# Side-chain replacements in a nanobody directed at a DUF2087 protein

A tryptophan near the amino terminus marks this site on the target, a DUF2087 domain-containing protein from the Terrabacteria group. It lies in a loop and rests against the framework of the binder, a nanobody. All structures and effects on binding described here come from calculation, not experiment.

Target sequence: MVWAPRGSESGSSSGSTDGAIGEPLQQALERRDKVLRAFLGDDGRLTAIPAKRAKRLVVLDLIARVFEPGERYPELEVNALLRAFHNDVAALRRYLVDEGFLDRAEGVYWRTGGSVDL

Starting binder: EVQVVESGGGLVQPGGSLRLSCAASGFTPGEPGPLTAWYRQAPGNQHERVAIISKNGDIFYRDSVKGRFTISRDNAKNTGYLQMNSLKSEDTAVYYCATLGLRRNRIPGLNYYWGQGTQVTVSS

Residues are numbered sequentially along each chain, not by an antibody scheme. Initially, the binder's Gln41, His47, Tyr96 and Trp114 meet that tryptophan, Trp3, while its Arg49 forms salt bridges with target Glu71 and Glu77. The binder's CDR loops cover a helical surface that includes the target's Leu62, Val66, Leu81 and Phe85. Each step modifies the template, meaning the best design so far.

## Step 1: Asn56Arg and Leu110Lys

Binder Asn56, in CDR2, grazes target Arg45 and Arg83, while Leu110, in CDR3, rests on target Leu62 and Phe85. With arginine and lysine in their respective places, predicted binding is about the same, and the template stays.

The binder shifts. Arg56 hydrogen-bonds to the target's Asn87 and Arg83 backbone but lies against its like-charged Arg45, and Lys110 trades nonpolar packing for a hydrogen bond to the target's Gly7 backbone. Gains and losses may cancel.

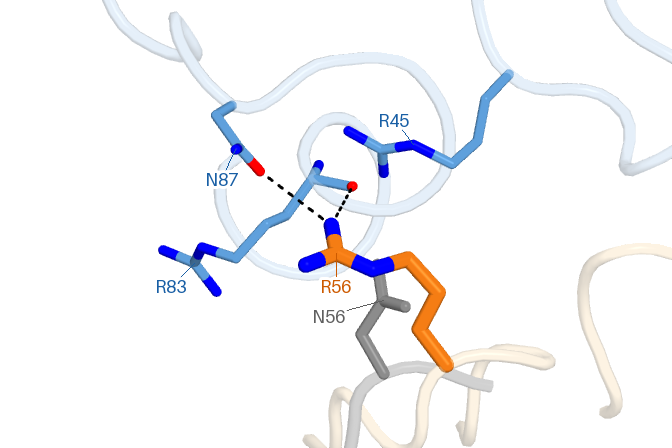
Asn56Arg, with the old side chain in gray, the new one in orange, and target Arg45, Arg83 and Asn87 in blue. In every panel, a dashed line is a polar contact in that particular model; the text counts only contacts that most of the models share.

## Step 2: Leu100Asp and Arg104Tyr

Both replacements fall in CDR3, where Leu100 lightly touches target Val66 and Phe85, and Arg104 just reaches target Gly41. The modelled interface deteriorates severely, and the pair is dropped.

The variant cannot be placed reliably, so its contacts are unknown. One possibility is that aspartate is costly beside a nonpolar surface.

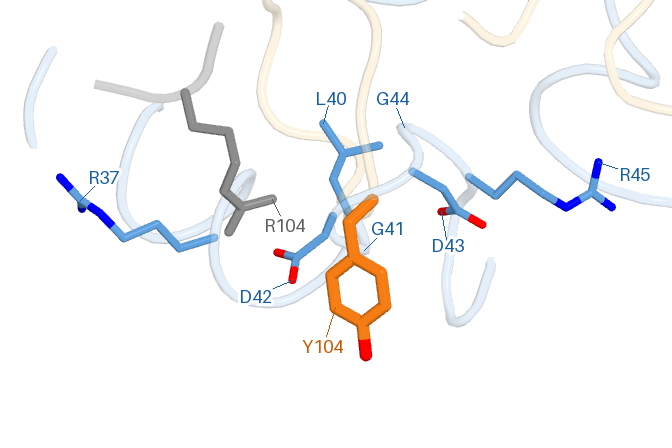
Arg104Tyr, with the variant superposed on the template's pose, near target Arg37 and Leu40 through Arg45.

## Step 3: Leu35Arg

Arginine replaces Leu35, a CDR1 residue lying against target Leu81. This is predicted to impair binding, so leucine remains.

Arg35 still meets Leu81 and hydrogen-bonds to the target's Val66 backbone, but the binder moves, and its Arg49, Ile52 and Asp58 all give up contacts. Accommodating a long, charged side chain here probably disturbs the surrounding fit.

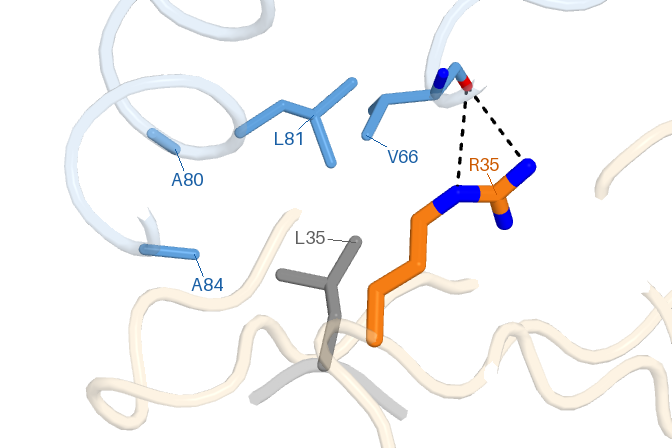
Leu35Arg beside target Val66, Ala80, Leu81 and Ala84.

## Step 4: Ser54Asp and Asp58Asn

These replacements move a negative charge within CDR2. Ser54 skims target Ala80 and Ala84, while Asp58 lies against target Ala80 and Arg83, forming a salt bridge with the latter. The modelled interface deteriorates, and the template is retained.

Asn58 touches Arg83 without the ionic bond, and Asp54 hardly reaches it. A poorly paired carboxylate at position 54 may be unfavorable, but the two effects cannot be separated.

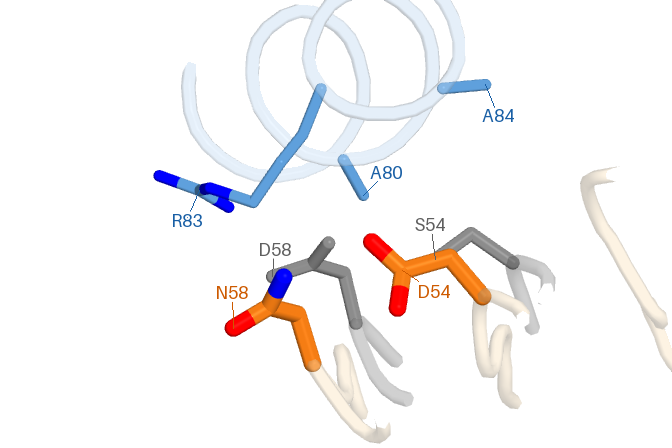
Ser54Asp and Asp58Asn with target Ala80, Arg83 and Ala84.

## Step 5: Ile107Arg

In CDR3, Ile107 has only marginal contact with target Arg32. Its replacement by arginine is predicted to improve binding, and the variant becomes the template.

Arg107 lies along target Leu29 and Asp33 and forms a salt bridge with Asp33, which apparently outweighs repulsion from Arg32. Elsewhere, binder Arg104 gains a salt bridge to target Asp42, and binder Pro108 meets target Arg37, suggesting a better seated loop.

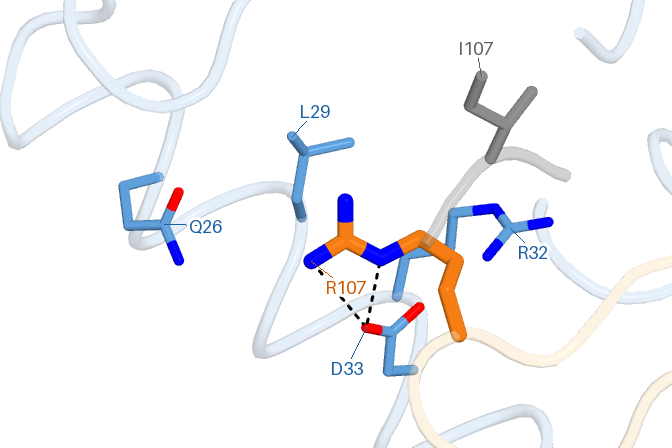
Ile107Arg, with the old binder superposed on the new pose, near target Gln26, Leu29, Arg32 and Asp33.

## Step 6: Ile59Val and Arg103Lys

Ile59 in CDR2 brushes target Ala80, and Arg103 in CDR3 brushes target Asp117. Exchanging them for valine and lysine leaves the modelled interface about as good as before, and neither is adopted.

Val59 remains peripheral, and Lys103 finds no lasting partner. These conservative replacements probably have little contact to alter.

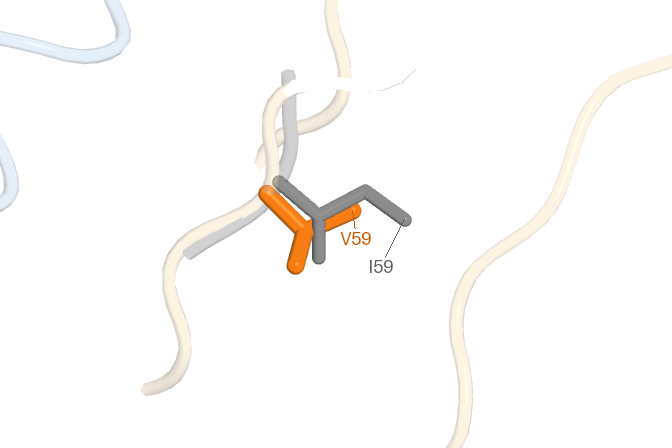
Ile59Val, with no target residue near enough to be drawn.

## Step 7: Leu35Asp and Asn111Leu

In the current template, binder Leu35 sits against target Val66, Leu81 and Ala84, while Asn111 in CDR3 grazes target Asp117. Together, aspartate at 35 and leucine at 111 are predicted to impair binding, and both are discarded.

Asp35 keeps only Ala84, Leu111 has no stable contact, and the binder shifts. A carboxylate is plausibly a poor match for this nonpolar patch, although Leu111 may share responsibility.

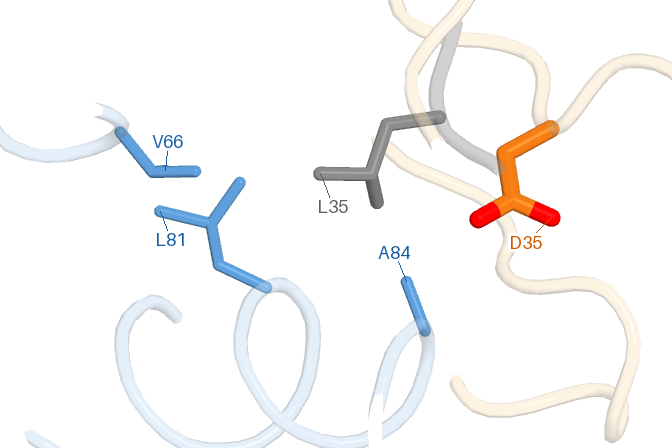
Leu35Asp facing target Val66, Leu81 and Ala84.

## Step 8: Ile52Gln

Glutamine takes the place of Ile52, which leans on target Leu81 from CDR2. The modelled interface deteriorates sharply, so isoleucine is kept.

Gln52 scarcely touches Leu81, and the losses spread, including the salt bridge from binder Arg49 to target Glu71. The branched hydrocarbon of isoleucine seems to provide support that a flexible, polar amide cannot.

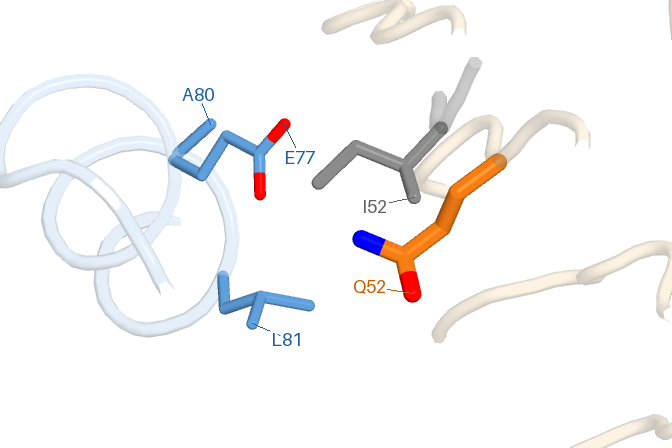
Ile52Gln with target Glu77, Ala80 and Leu81.

## Step 9: Leu35Trp

This step puts tryptophan where binder Leu35 contacts target Val66, Leu81 and Ala84. The replacement is predicted to impair binding and is not carried forward.

Trp35 touches the same residues, so the contacts alone do not explain the result. The large, rigid ring may fit less comfortably, implying that nonpolar character is not sufficient here.

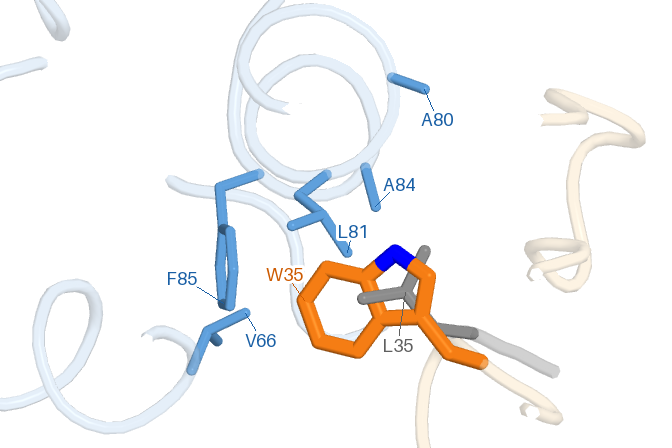
Leu35Trp among target Val66, Ala80, Leu81, Ala84 and Phe85.

## Step 10: Asn111Asp

Binder Asn111, in slight contact with target Asp117, becomes aspartate. Predicted binding hardly changes, and the template stands.

Asp111 now sits near the like charge of Asp117, and binder Trp114 loses contact with target Ala4. The repulsion may matter little because Asp117 lies in a loop at the chain's end, where movement and water could soften it.

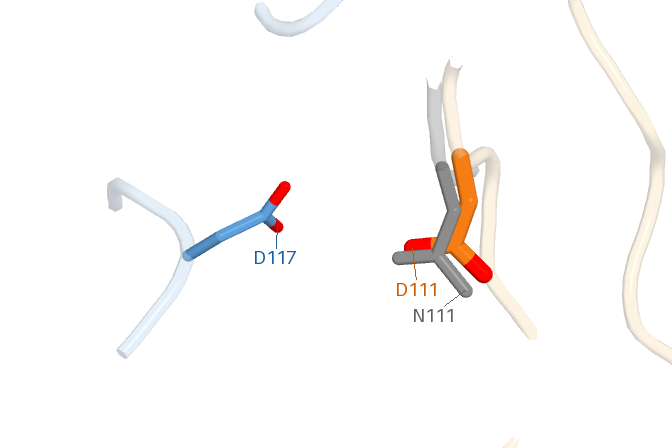
Asn111Asp next to target Asp117.

## Step 11: Leu100Val and Arg104Tyr

Valine replaces binder Leu100, at the fringe of target Val66 and Phe85, and tyrosine replaces binder Arg104, now salt-bridged to target Asp42. The modelled interface holds roughly level, and the template is unchanged.

Val100 has no persistent contact, and Tyr104 only skims target Leu40. New packing by binder Leu35, Ile52 and Leu102 may offset the lost bridge. Tolerance of tyrosine here points to Asp100 as the likelier problem in step 2, although the templates differ.

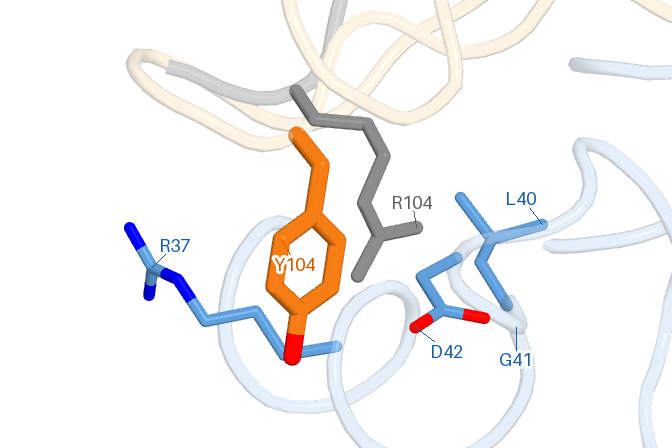
Arg104Tyr near target Arg37, Leu40, Gly41 and Asp42.

## Step 12: Asp58Trp

Binder Asp58, which touches target Ala80 and pairs with the charge of target Arg83, is changed to tryptophan. The modelled interface deteriorates, and the variant is set aside.

Trp58 rests on Arg83 alone, without a salt bridge, and nearby binder Phe60 loses target Pro74. Beyond removing the charge, the bulky ring may disturb how CDR2 lies along the helix.

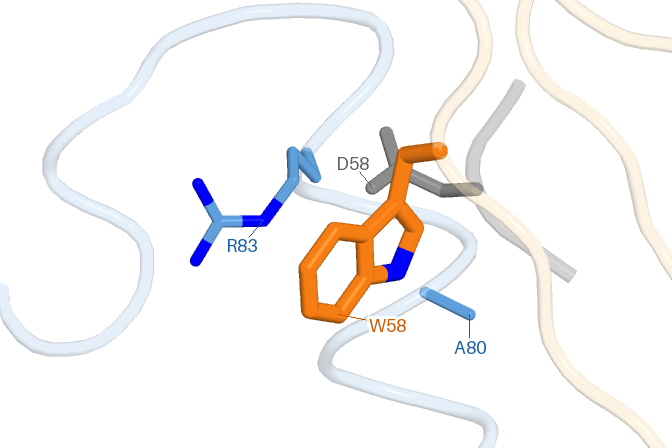
Asp58Trp with target Ala80 and Arg83.

## Step 13: Leu110Glu

Glutamate is introduced where binder Leu110 lies against target Leu62 and Phe85. It is predicted to impair binding greatly and is rejected.

Glu110 leaves that patch and only grazes target Arg6 and Asp117. The binder shifts, and its Arg107 loses target Leu29 and Asp33. Because lysine was tolerated in step 1, albeit alongside another replacement, the damage may reflect the negative charge as well as the lost packing.

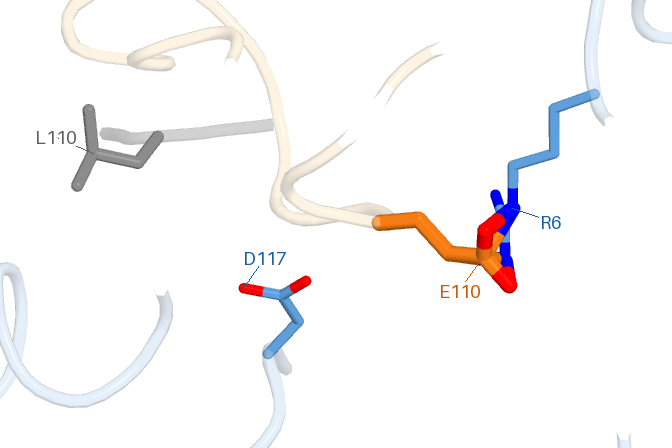
Leu110Glu, with the old binder overlaid on the new pose, near target Arg6 and Asp117.

## Step 14: Arg107Leu

Binder Arg107 contacts target Leu29 and forms a salt bridge with Asp33, close to Arg32 on the same helix. With leucine in its place, the modelled interface deteriorates, so arginine stays.

Leu107 still touches Asp33 but neither pairs with its charge nor reaches Leu29. Arginine outperforms both leucine and isoleucine, which suggests that its charge and length matter.

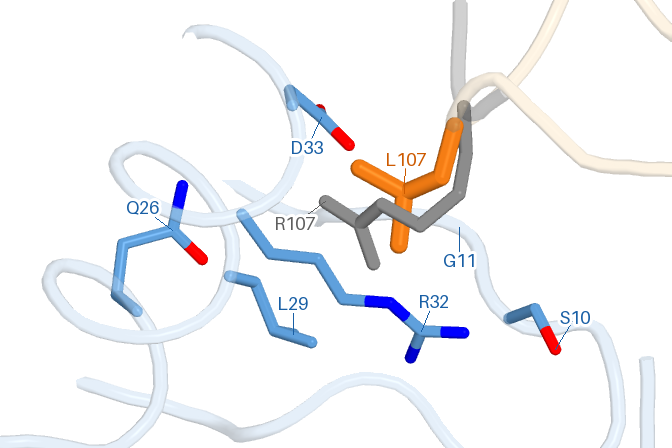
Arg107Leu with target residues including Gln26, Leu29, Arg32 and Asp33.

## Step 15: Ile52Tyr and Pro108Asp

Binder Ile52 rests on target Leu81. Pro108, in CDR3, contacts target Asp33, Leu36 and Arg37, and its backbone hydrogen-bonds to target Arg32. Replacing them with tyrosine and aspartate is predicted to impair binding severely, and the template is kept.

Tyr52 retains Leu81 and hydrogen-bonds to target Glu77, but Asp108 only brushes target Arg32 and Arg65, and binder Arg107 loses its salt bridge. Removing the rigid proline may unseat the loop, though the larger residue at 52 could also contribute.

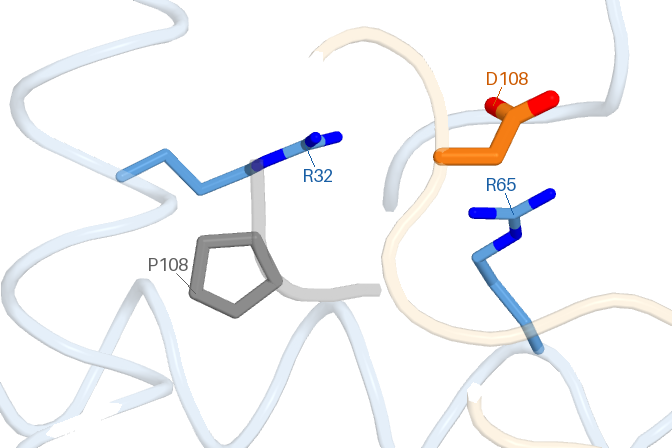
Pro108Asp, with the old binder overlaid on the new pose, near target Arg32 and Arg65.

## Step 16: Leu35Ile and Asp58Asn

Isoleucine replaces binder Leu35, which contacts target Val66, Leu81 and Ala84, and asparagine replaces binder Asp58, which touches target Ala80 and is salt-bridged to Arg83. The modelled interface improves greatly, and both replacements enter the template.

Ile35 rests on Leu81 alone, and Asn58 keeps Ala80 and Arg83 without the bridge. Elsewhere, binder Pro34 meets target Phe85, binder His47 settles against target Glu71, and binder Asn111 hydrogen-bonds to target Asp117. The gain may therefore come from a better overall fit. Asn58 also appeared in the unfavorable pair of step 4, but neither replacement is tested alone, so neither can take the credit.

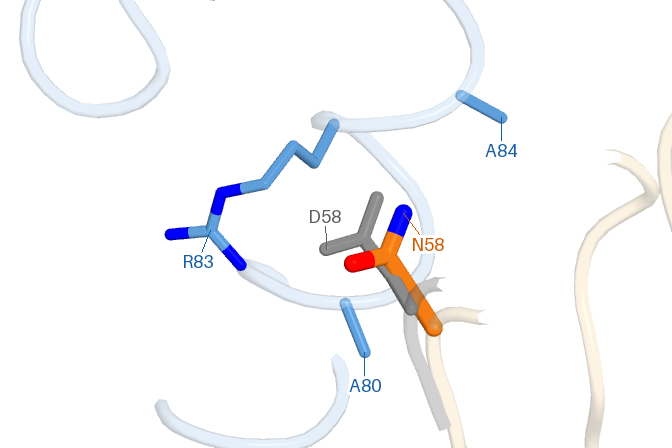
Asp58Asn beside target Ala80, Arg83 and Ala84.

## Step 17: Lys55Tyr

In CDR2, Lys55 donates a hydrogen bond to the backbone of target Asp43. Tyrosine here is predicted to impair binding, and lysine is retained.

Tyr55 lies against target Arg45 and gives up the hydrogen bond. A flexible, positive side chain probably better suits this target loop, which carries both Asp42 and Asp43.

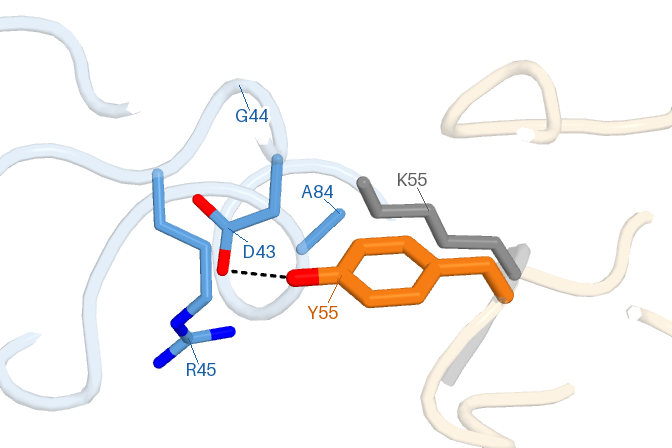
Lys55Tyr with target Asp43, Gly44, Arg45 and Ala84.

## Step 18: Asn111Arg

Binder Asn111, now hydrogen-bonded to target Asp117, is replaced by arginine. Predicted binding is essentially unaffected, and the template stays.

Arg111 touches Asp117 without that hydrogen bond, while binder Arg103 gains a salt bridge to the same residue. The exchange appears to be roughly even.

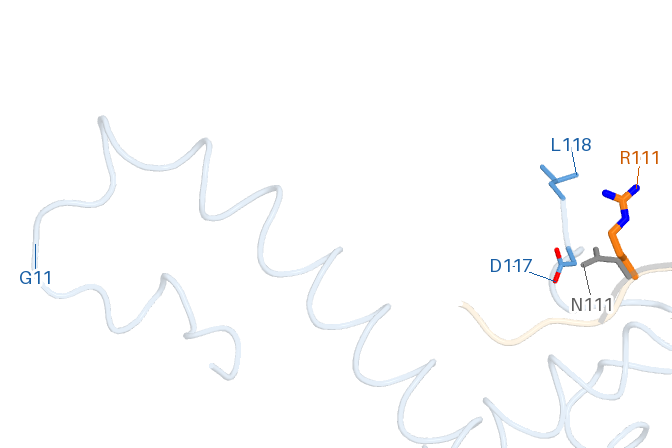
Asn111Arg near target Gly11, Asp117 and Leu118.

## The resulting design and the target's preferences

The best design is that of step 16, carrying Leu35Ile, Asp58Asn and Ile107Arg. Its interface is modelled with confidence, and its predicted binding is far better than that of the starting binder.

Final binder: EVQVVESGGGLVQPGGSLRLSCAASGFTPGEPGPITAWYRQAPGNQHERVAIISKNGNIFYRDSVKGRFTISRDNAKNTGYLQMNSLKSEDTAVYYCATLGLRRNRRPGLNYYWGQGTQVTVSS

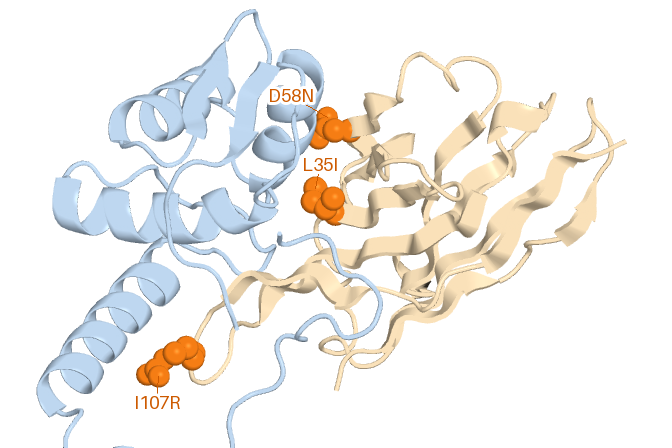
The whole final complex, with the target in pale blue, the binder in pale orange, and side chains that differ from the start as orange spheres.

The predictions favor medium-sized aliphatic side chains against the target's nonpolar helical surface: isoleucine at binder positions 35 and 52 on target Leu81, and leucine at 110 on target Leu62 and Phe85. Around this core, they favor positive residues that reach acidic regions, with binder Arg107 at target Asp33 and binder Lys55 at the backbone of target Asp43. Binder Pro108 appears worth keeping beside Arg107. At binder position 58, a small neutral amide serves without a salt bridge, at least alongside Ile35.

The framework also carries part of the modelled interface, although no step tests it. Its Tyr39, His47, Tyr96 and Trp114 surround target Trp3, and its Arg49 pairs with target Glu71 and Glu77. Binder positions 59, 103, 104 and 111 appear more permissive than the core.

The predictions disfavor charge or a bulky ring at binder position 35, glutamine at 52, aromatic rings at 55 and 58, aliphatic residues at 107, and glutamate at 110. Aspartate at 35, 54, 100 or 108 is also suspect, though each is seen only in a pair. Because contacts often change far from the replaced residue, a side chain is best judged by how the whole binder is predicted to sit.